# Designing a nanobody against ferrous iron transport protein A

The target is ferrous iron transport protein A, a small protein associated with bacterial iron uptake. All structures here are computed, so every effect on binding is a prediction and none is a measurement.

Target sequence: MAPSLNKIPIGQVCRIKEVTASGILRRRLLDLGFVPGGSVFIVRRAPLGDPTAYLVRGALIALREEEAATIDCRVKEEEDAFC

Starting nanobody (VHH): QVQLQESGGGLVQAGSSLRLACAATGSISGIIVMGWYRQAPGKQRGMVAIIINNGETVYADSVKGRFTISRDNAKNTVYLQMNSLKPEDTATYYCHALVTIRRDGELDDDEYWGQGTQVTVSS

Co-folded model of the target and the binder:
């Protein structure tokens, strides 16, 4: 299974595979730039571990764990072939 | 295209300080994050410190209070001041830049890495 965004470590870039949220949350996430094929950088977690700040389209966006869990993504750098 | 060049590594005694520098050249207008990562032999690369274009900084817990990241915008250079160095800080330190590029209405983020500079802290 592709991991959800909330499980990606700080300091990594992932590429969004799918957004499984529905309704208003889905629309908001897509409008902010959490779209299939898009990139997200995991910046930091709050002291209690939630919410997490993400960088998308150059903007810093905080998502709570349940929101980030609706975003499936893949850390592409872990699968790069050496060239 | 962005090129990153690290400098400032070396062999020092525990308790010493070092300052790393990373100069960015090329198509640098889209850089949104610069930072330092480190990797010891046999370990995964981990984030040490990052600085965002809004000036905000983030540090790994293991270096908080000892390391300081800063940026000189005129030189497009990011520095890592490393104080109170410990043997566990021994690693190759890599500069990283995240660049957002928009062309033809499409947006993507590219990552750029330096070649790495060795920091060795002996007891």
């Amino acid at each position: 299974m592709a991991p959800s965004l909330n499980k990606i470590p700080i300091g990594q870039v992932c590429r969004i595979k799918e957004v499984t949220a529905s309704g208003i949350l889905r629309r908001r996430l897509l409008d902010l730039g959490f779209v299939p094929g898009g990139s997200v950088f995991i910046v930091r977690r709050a002291p209690l571990g939630d919410p997490t700040a993400y960088l998308v389209r150059g903007a810093l966006i905080a998502l709570r764990e349940e929101e980030a869990a609706t975003i499936d993504c893949r850390v592409k750098e872990e699968e790069d072939a050496f060239c | 295209q962005v090129q990153l060049q690290e400098s400032g590594g070396g062999l020092v005694q525990a308790g010493s300080s070092l300052r790393l520098a990373c100069a960015a050249t090329g198509s640098i207008s889209g850089i949104i994050v610069m930072g330092w990562y480190r990797q010891a032999p046999g370990k995964q690369r981990g984030m040490v410190a990052i600085i965002i274009n809004n000036g905000e900084t983030v540090y790994a817990d293991s270096v908080k209070g000892r390391f300081t990241i800063s940026r000189d915008n005129a030189k497009n250079t990011v520095y890592l001041q490393m104080n109170s160095l410990k043997p566990e800080d021994t690693a190759t330190y890599y500069c990283h830049a995240l660049v957002t590029i928009r062309r033809d209405g499409e947006l993507d983020d590219d990552e750029y890495w330096g070649q790495g500079t060795q920091v060795t802290v002996s007891s």

Residues are numbered sequentially along each chain, without an antibody numbering scheme.

The starting design lies against a face of the target made mostly of strands. From the binder's CDR1, I32 rests on target L55 and V33 on target F41. In CDR2, I50 also meets F41, I52 sits against V43, and both E56 and V58 contact target R44, the former through a salt bridge. Binder framework residue Y37 lies against target G11 and hydrogen-bonds to its backbone.

In CDR3, L98 covers target V13 and F41, D108 forms a salt bridge with R15, and D109 touches S39. Binder E111 rests on V13, close to the like charge of target E77. Each variant below makes a substitution in the binder and is compared with the working design, meaning the best one so far.

1. E56Y puts an aromatic ring in place of the CDR2 glutamate that pairs with target R44. The variant ranks far lower, and the starting design stays as the working design. No reliable bound arrangement emerges, so there are no new contacts to interpret. Tyrosine can stack against arginine, but it has no negative charge and needs more room, and either difference could contribute.

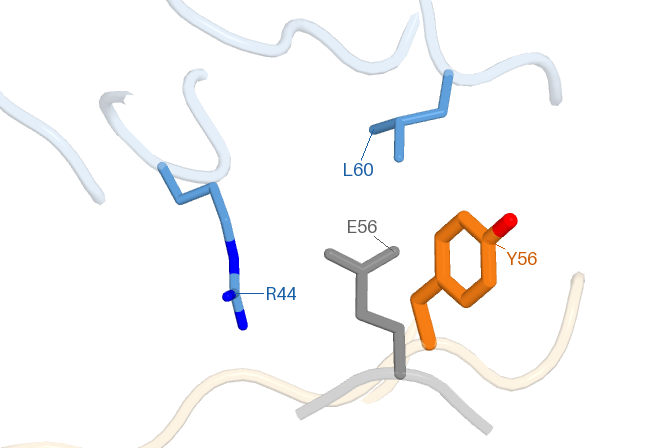
E56Y beside target R44 and L60, with the old side chain in gray, the new one in orange and target residues in blue. Only one of the repeated predictions is pictured each time, with dashes for its possible hydrogen bonds; the description keeps to bonds found in a majority of the models.

2. E56Q changes the same partner of target R44 more gently, keeping its size and shape while removing its charge. It ranks lower and is dropped. Again the model cannot place the binder with confidence. Since even a close neutral mimic falls short, the salt bridge is probably what makes glutamate useful here.

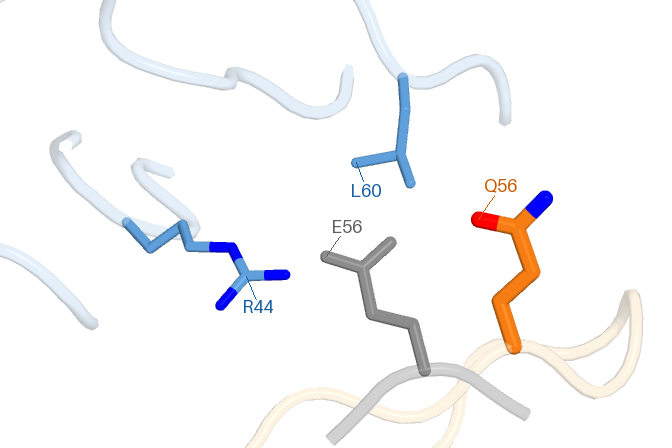
E56Q with target R44 and L60.

3. V58D introduces an acid where the binder's valine leans on target R44. The result ranks far lower, leaving the working design unchanged. The docking is too uncertain to show whether aspartate reaches the arginine. An opposite charge nearby sounds attractive, but a short carboxylate is costly to shield from water, and binder E56 already supplies R44 with a partner.

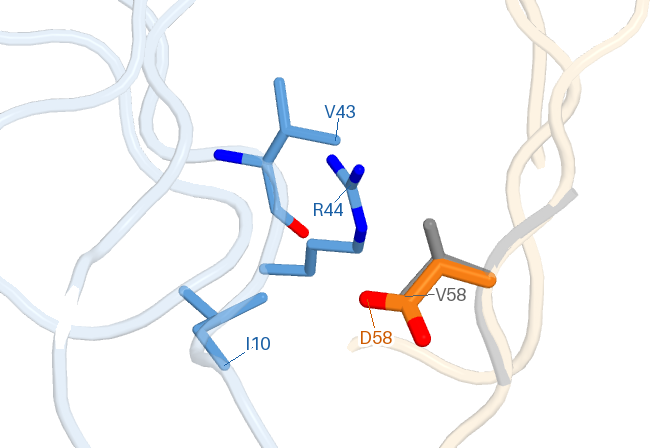
V58D laid onto the earlier design's pose, with target I10, V43 and R44.

4. I52D replaces the CDR2 isoleucine that sits against target V43 with a short, charged side chain. This variant also ranks far lower and is set aside. It has no dependable bound pose. Target V43, L55 and L60 form a hydrocarbon patch, which would offer a carboxylate little compensation for the water it gives up.

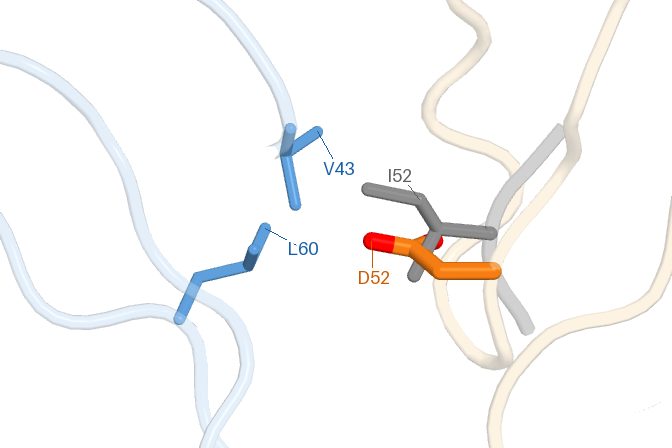
I52D with target V43 and L60.

5. I52V shortens that same contact with target V43 by one carbon. The ranking is about level, so isoleucine stays. The valine only grazes target V43 and L55, while binder M47 picks up a contact with target I10. The position appears to tolerate looser packing as long as the side chain remains nonpolar.

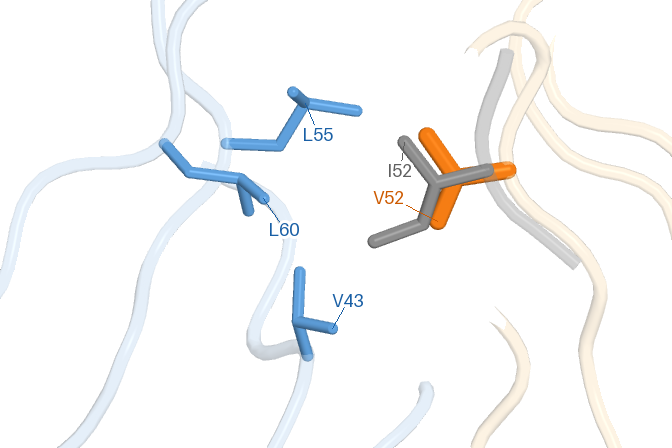
I52V with target V43, L55 and L60.

6. I50Q places a polar amide where the binder's isoleucine meets the ring of target F41. It ranks far lower and is not kept. The model finds no convincing placement for the binder. A likely explanation is that glutamine covers the ring less well and brings hydrogen-bonding groups into a spot with few partners for them.

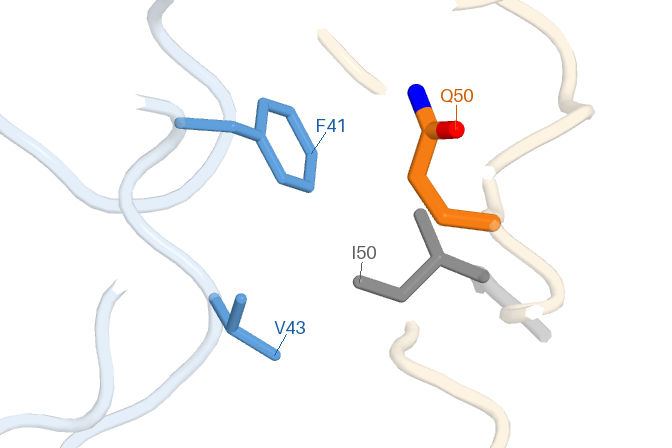
I50Q with target F41 and V43.

7. I52T returns to the isoleucine facing target V43, this time with a small, branched alcohol. The variant ranks lower, and the working design stands. Its binding mode is unresolved, but the series is informative. Threonine has nearly the shape of valine, which is tolerated, so polarity is the likelier problem. The larger drop with aspartate fits that reading.

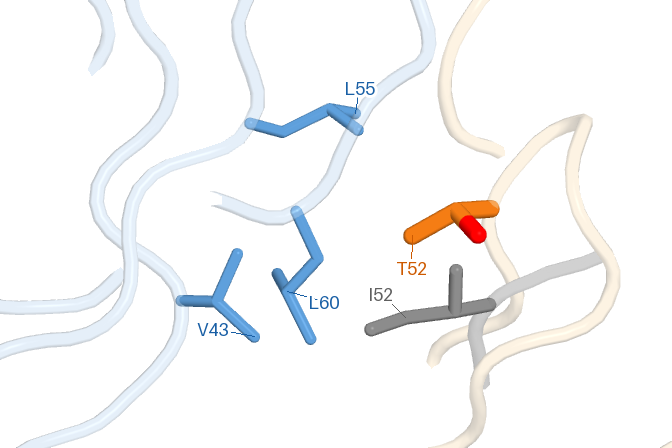
I52T with target V43, L55 and L60.

8. V33P substitutes proline for the CDR1 valine lying against target F41. Ranking lower, it is discarded. No trustworthy pose is available to explain why. Proline is nonpolar too, but it restricts the backbone and removes an amide hydrogen, so it may disturb the way CDR1 presents this position to the ring.

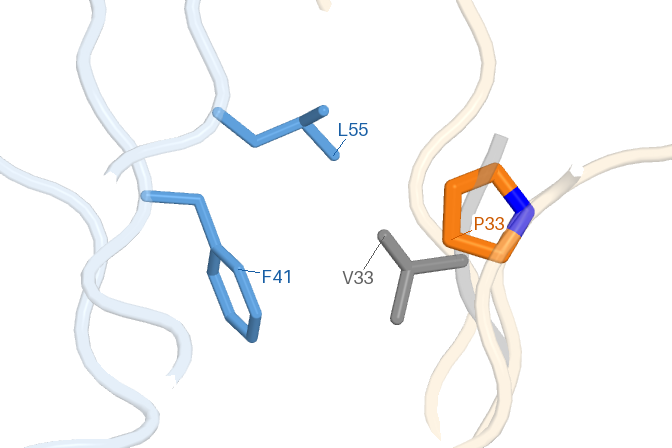
V33P laid onto the earlier design's pose, with target F41 and L55.

9. L107I moves the branch point of a CDR3 side chain that has no consistent contact with the target. The ranking is essentially unchanged, and leucine is retained. The isoleucine does reach target R57. That contact apparently adds little, perhaps because a flexible arginine in a loop makes a poor surface to pack against.

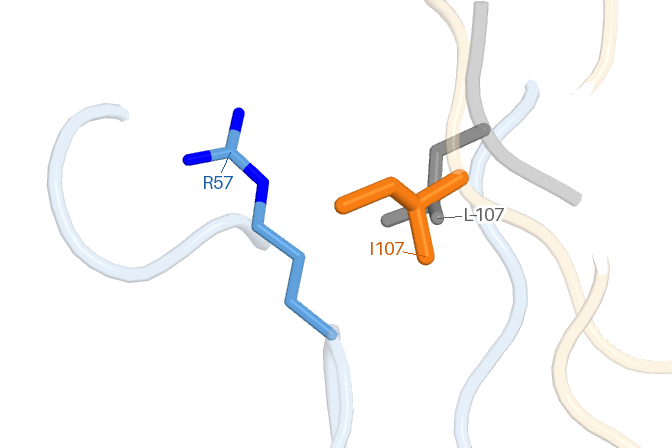
L107I with target R57.

10. V58T swaps a methyl for a hydroxyl on the valine that touches target R44. This variant ranks higher and becomes the working design. Threonine keeps the R44 contact and adds a hydrogen bond to the backbone of target V43. Elsewhere, binder R45 forms a salt bridge with target E77, and binder M47 meets target I10. The likely advantage is that threonine keeps valine's shape and satisfies a backbone group without the charge that aspartate brings. Unlike at position 52, its hydroxyl finds a partner in the model.

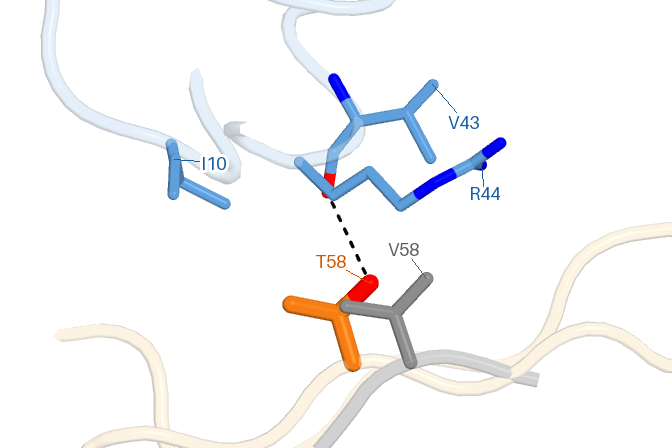
V58T with target I10, V43 and R44.

11. D109G removes the side chain of a CDR3 aspartate that, in the new working design, touches target S39 and hydrogen-bonds through its backbone to target K76. It ranks lower, so D109 stays. The backbone bond survives, but the S39 contact disappears, as does a salt bridge between binder D108 and K76. Binder I32 gains a contact with target L55. Glycine may loosen this stretch of CDR3, which would explain why its neighbor is affected as well.

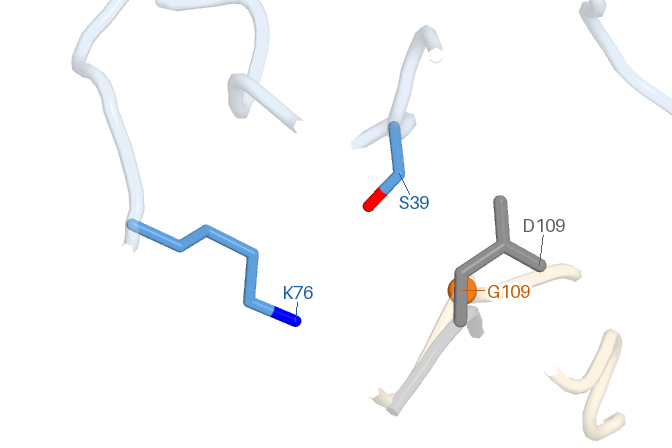
D109G with target S39 and K76.

12. I32L reshapes a CDR1 side chain that no longer touches the target consistently in the working design. The variant ranks higher and is carried forward, giving V58T+I32L. Leucine itself only brushes target L55 and G58. Around it, binder N53 gains a hydrogen bond to the G58 backbone, E56 packs against R44, and the D109 backbone bonds to target R15. The binder's R45 salt bridge and M47 contact are lost, along with a contact between I50 and target V43. A small reseating of the binder may explain the gain, but no single contact clearly does.

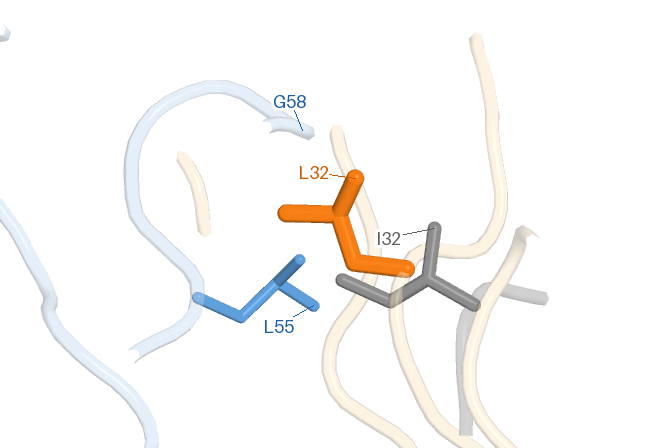
I32L with target L55 and G58.

13. N53D turns the CDR2 asparagine that hydrogen-bonds to the backbone of target G58 into an acid of similar shape. It ranks far lower, and asparagine is kept. Aspartate loses the bond and makes only glancing contact with G58. Binder E56 also stops packing against R44, and a salt bridge between binder D110 and target R15 disappears. Asparagine can donate a hydrogen bond whereas aspartate normally cannot, so the substitution probably leaves an unpaired charge near a backbone oxygen.

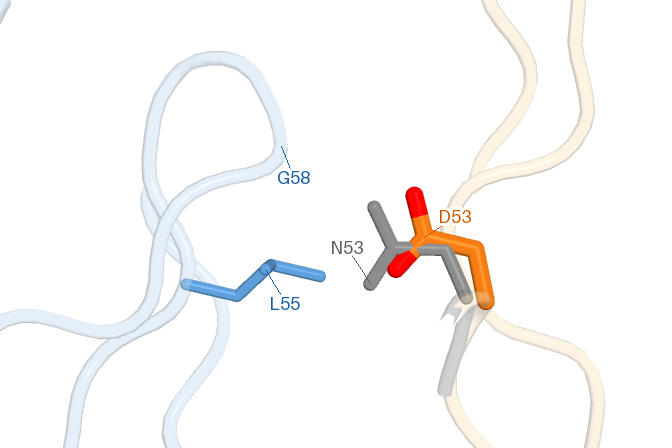
N53D with target L55 and G58.

14. L98F enlarges a CDR3 leucine that by now makes only light contact with target V13 and F41. The ranking is higher, and the working design becomes V58T+I32L+L98F. The ring spreads across target V13, S39, V40 and F41, and binder H96 now meets F41 too. Phenylalanine seems to fill space that leucine left open. The gain comes despite losing the hydrogen bonds from binder N53 to G58 and from D109 to R15. That suggests the trouble with N53D lay more in its charge than in the missing bond.

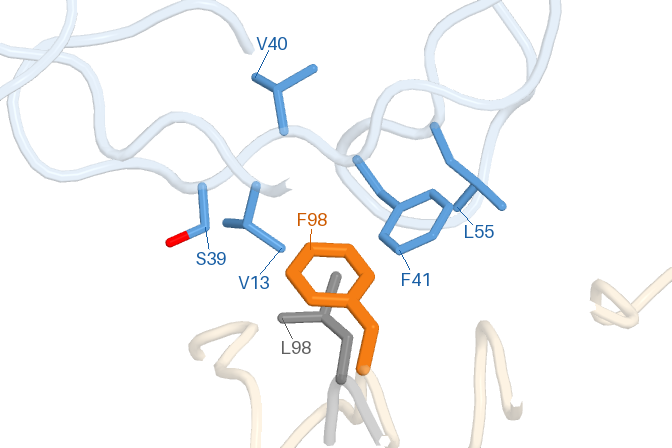
L98F with target V13, S39, V40, F41 and L55.

15. V33Y puts a large aromatic side chain in place of the valine against target F41. This one ranks far lower and is left behind. Tyrosine still contacts F41, and binder N53 regains its bond to G58, but binder H96 loses its contact with F41. Crowding is a plausible cause, since binder I50, H96 and F98 already surround that ring. Together with V33P, this points to a need for a compact side chain and an undistorted backbone.

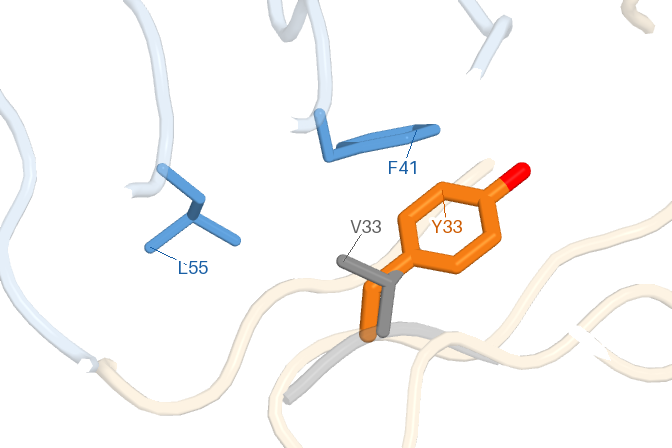
V33Y with target F41 and L55.

16. E111V replaces the CDR3 glutamate resting on target V13 with a short hydrophobic residue. The variant ranks lower, so the working design holds. Valine leaves V13 and lies against target K76 instead, while binder F98 loses contact with target V40. The N53 bond to G58 returns and binder D110 pairs with K76, but these evidently do not compensate. The substitution may shift CDR3 enough to loosen the fit of F98.

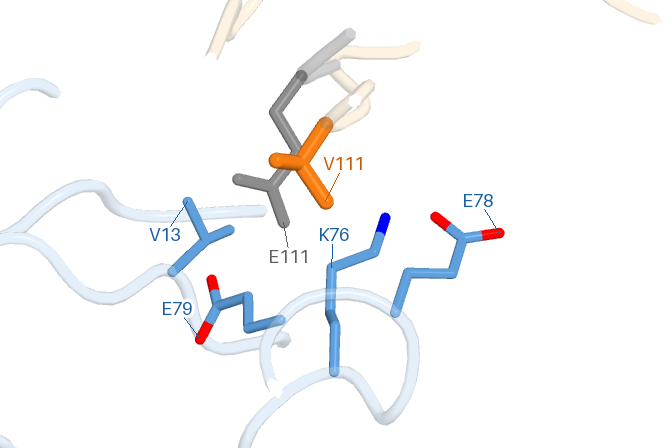
E111V with target V13, K76, E78 and E79.

17. I101V trims a CDR3 isoleucine that makes no lasting contact with the target. It ranks about the same and is not adopted. Valine stays clear of the target as well, as might be expected for a conservative change away from the interface.

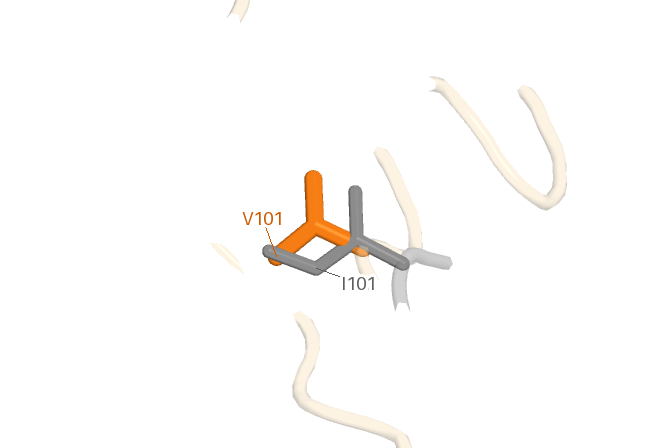
I101V, with no target residue close enough to be drawn.

18. E111I tries a larger hydrophobic residue in place of the glutamate on target V13. It ranks lower, and glutamate remains. Isoleucine preserves the V13 contact, yet binder F98 again loses V40. The N53 bond and the D110 salt bridge appear as before, joined by a bond from the D109 backbone to target K76. Touching V13 is therefore not sufficient. Both substitutions are uncharged and branch close to the backbone, and either feature could alter how CDR3 holds F98.

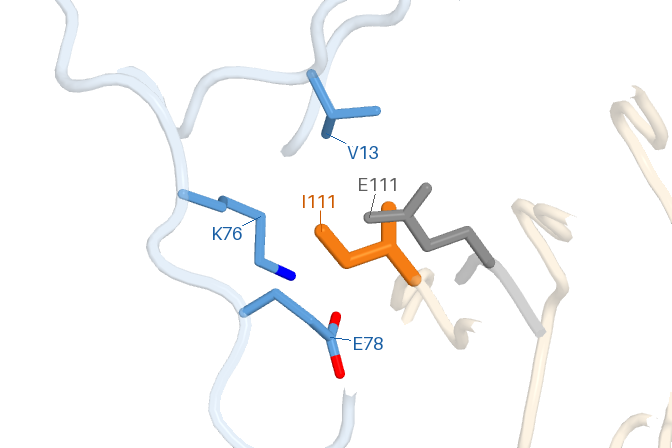
E111I with target V13, K76 and E78.

The best design overall carries I32L+V58T+L98F. It ranks far higher than the start, and its interface is predicted with confidence.

Final sequence: QVQLQESGGGLVQAGSSLRLACAATGSISGILVMGWYRQAPGKQRGMVAIIINNGETTYADSVKGRFTISRDNAKNTVYLQMNSLKPEDTATYYCHAFVTIRRDGELDDDEYWGQGTQVTVSS

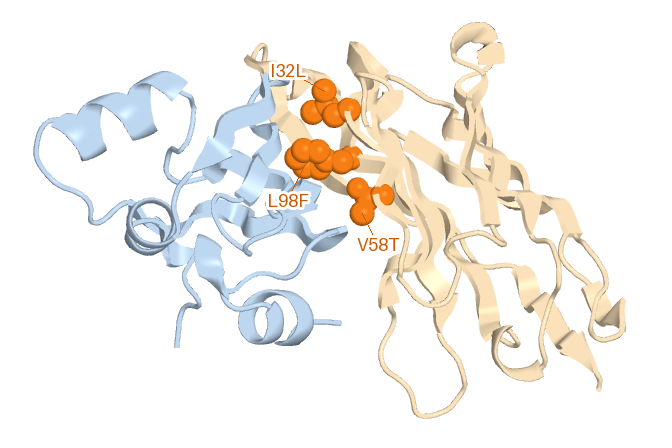
The final complex, with the target in pale blue, the binder in pale orange and the side chains that differ from the start as orange spheres.

The predictions favor a binder that covers the target's hydrophobic strand surface with closely fitted side chains. Target F41 is central, surrounded by binder V33, I50, H96 and F98. Position 98 suits an aromatic ring that also reaches V13, S39 and V40, while 33 favors compact valine and 50 favors isoleucine over a polar amide. Position 52 needs a nonpolar side chain, isoleucine or valine, for the patch of target V43, L55 and L60.

Around that core, the models favor acids at binder 56 and 108, paired with target R44 and R15. They also retain Y37 against the G11 backbone, D109 at S39 and E111 on V13, although Y37 and D108 were never varied. Threonine at 58 and leucine at 32 each improve the ranking, but neither shows a steady contact in the final model, so their roles are less certain.

The changes predicted to weaken binding are aspartate at 52, 53 or 58, polar replacements at 50 or 52, and loss of the charge at 56. The predictions also disfavor proline or tyrosine at 33, glycine at 109, and valine or isoleucine at 111. New polar contacts at the rim do not appear to make up for a poorer fit around target V40 and F41.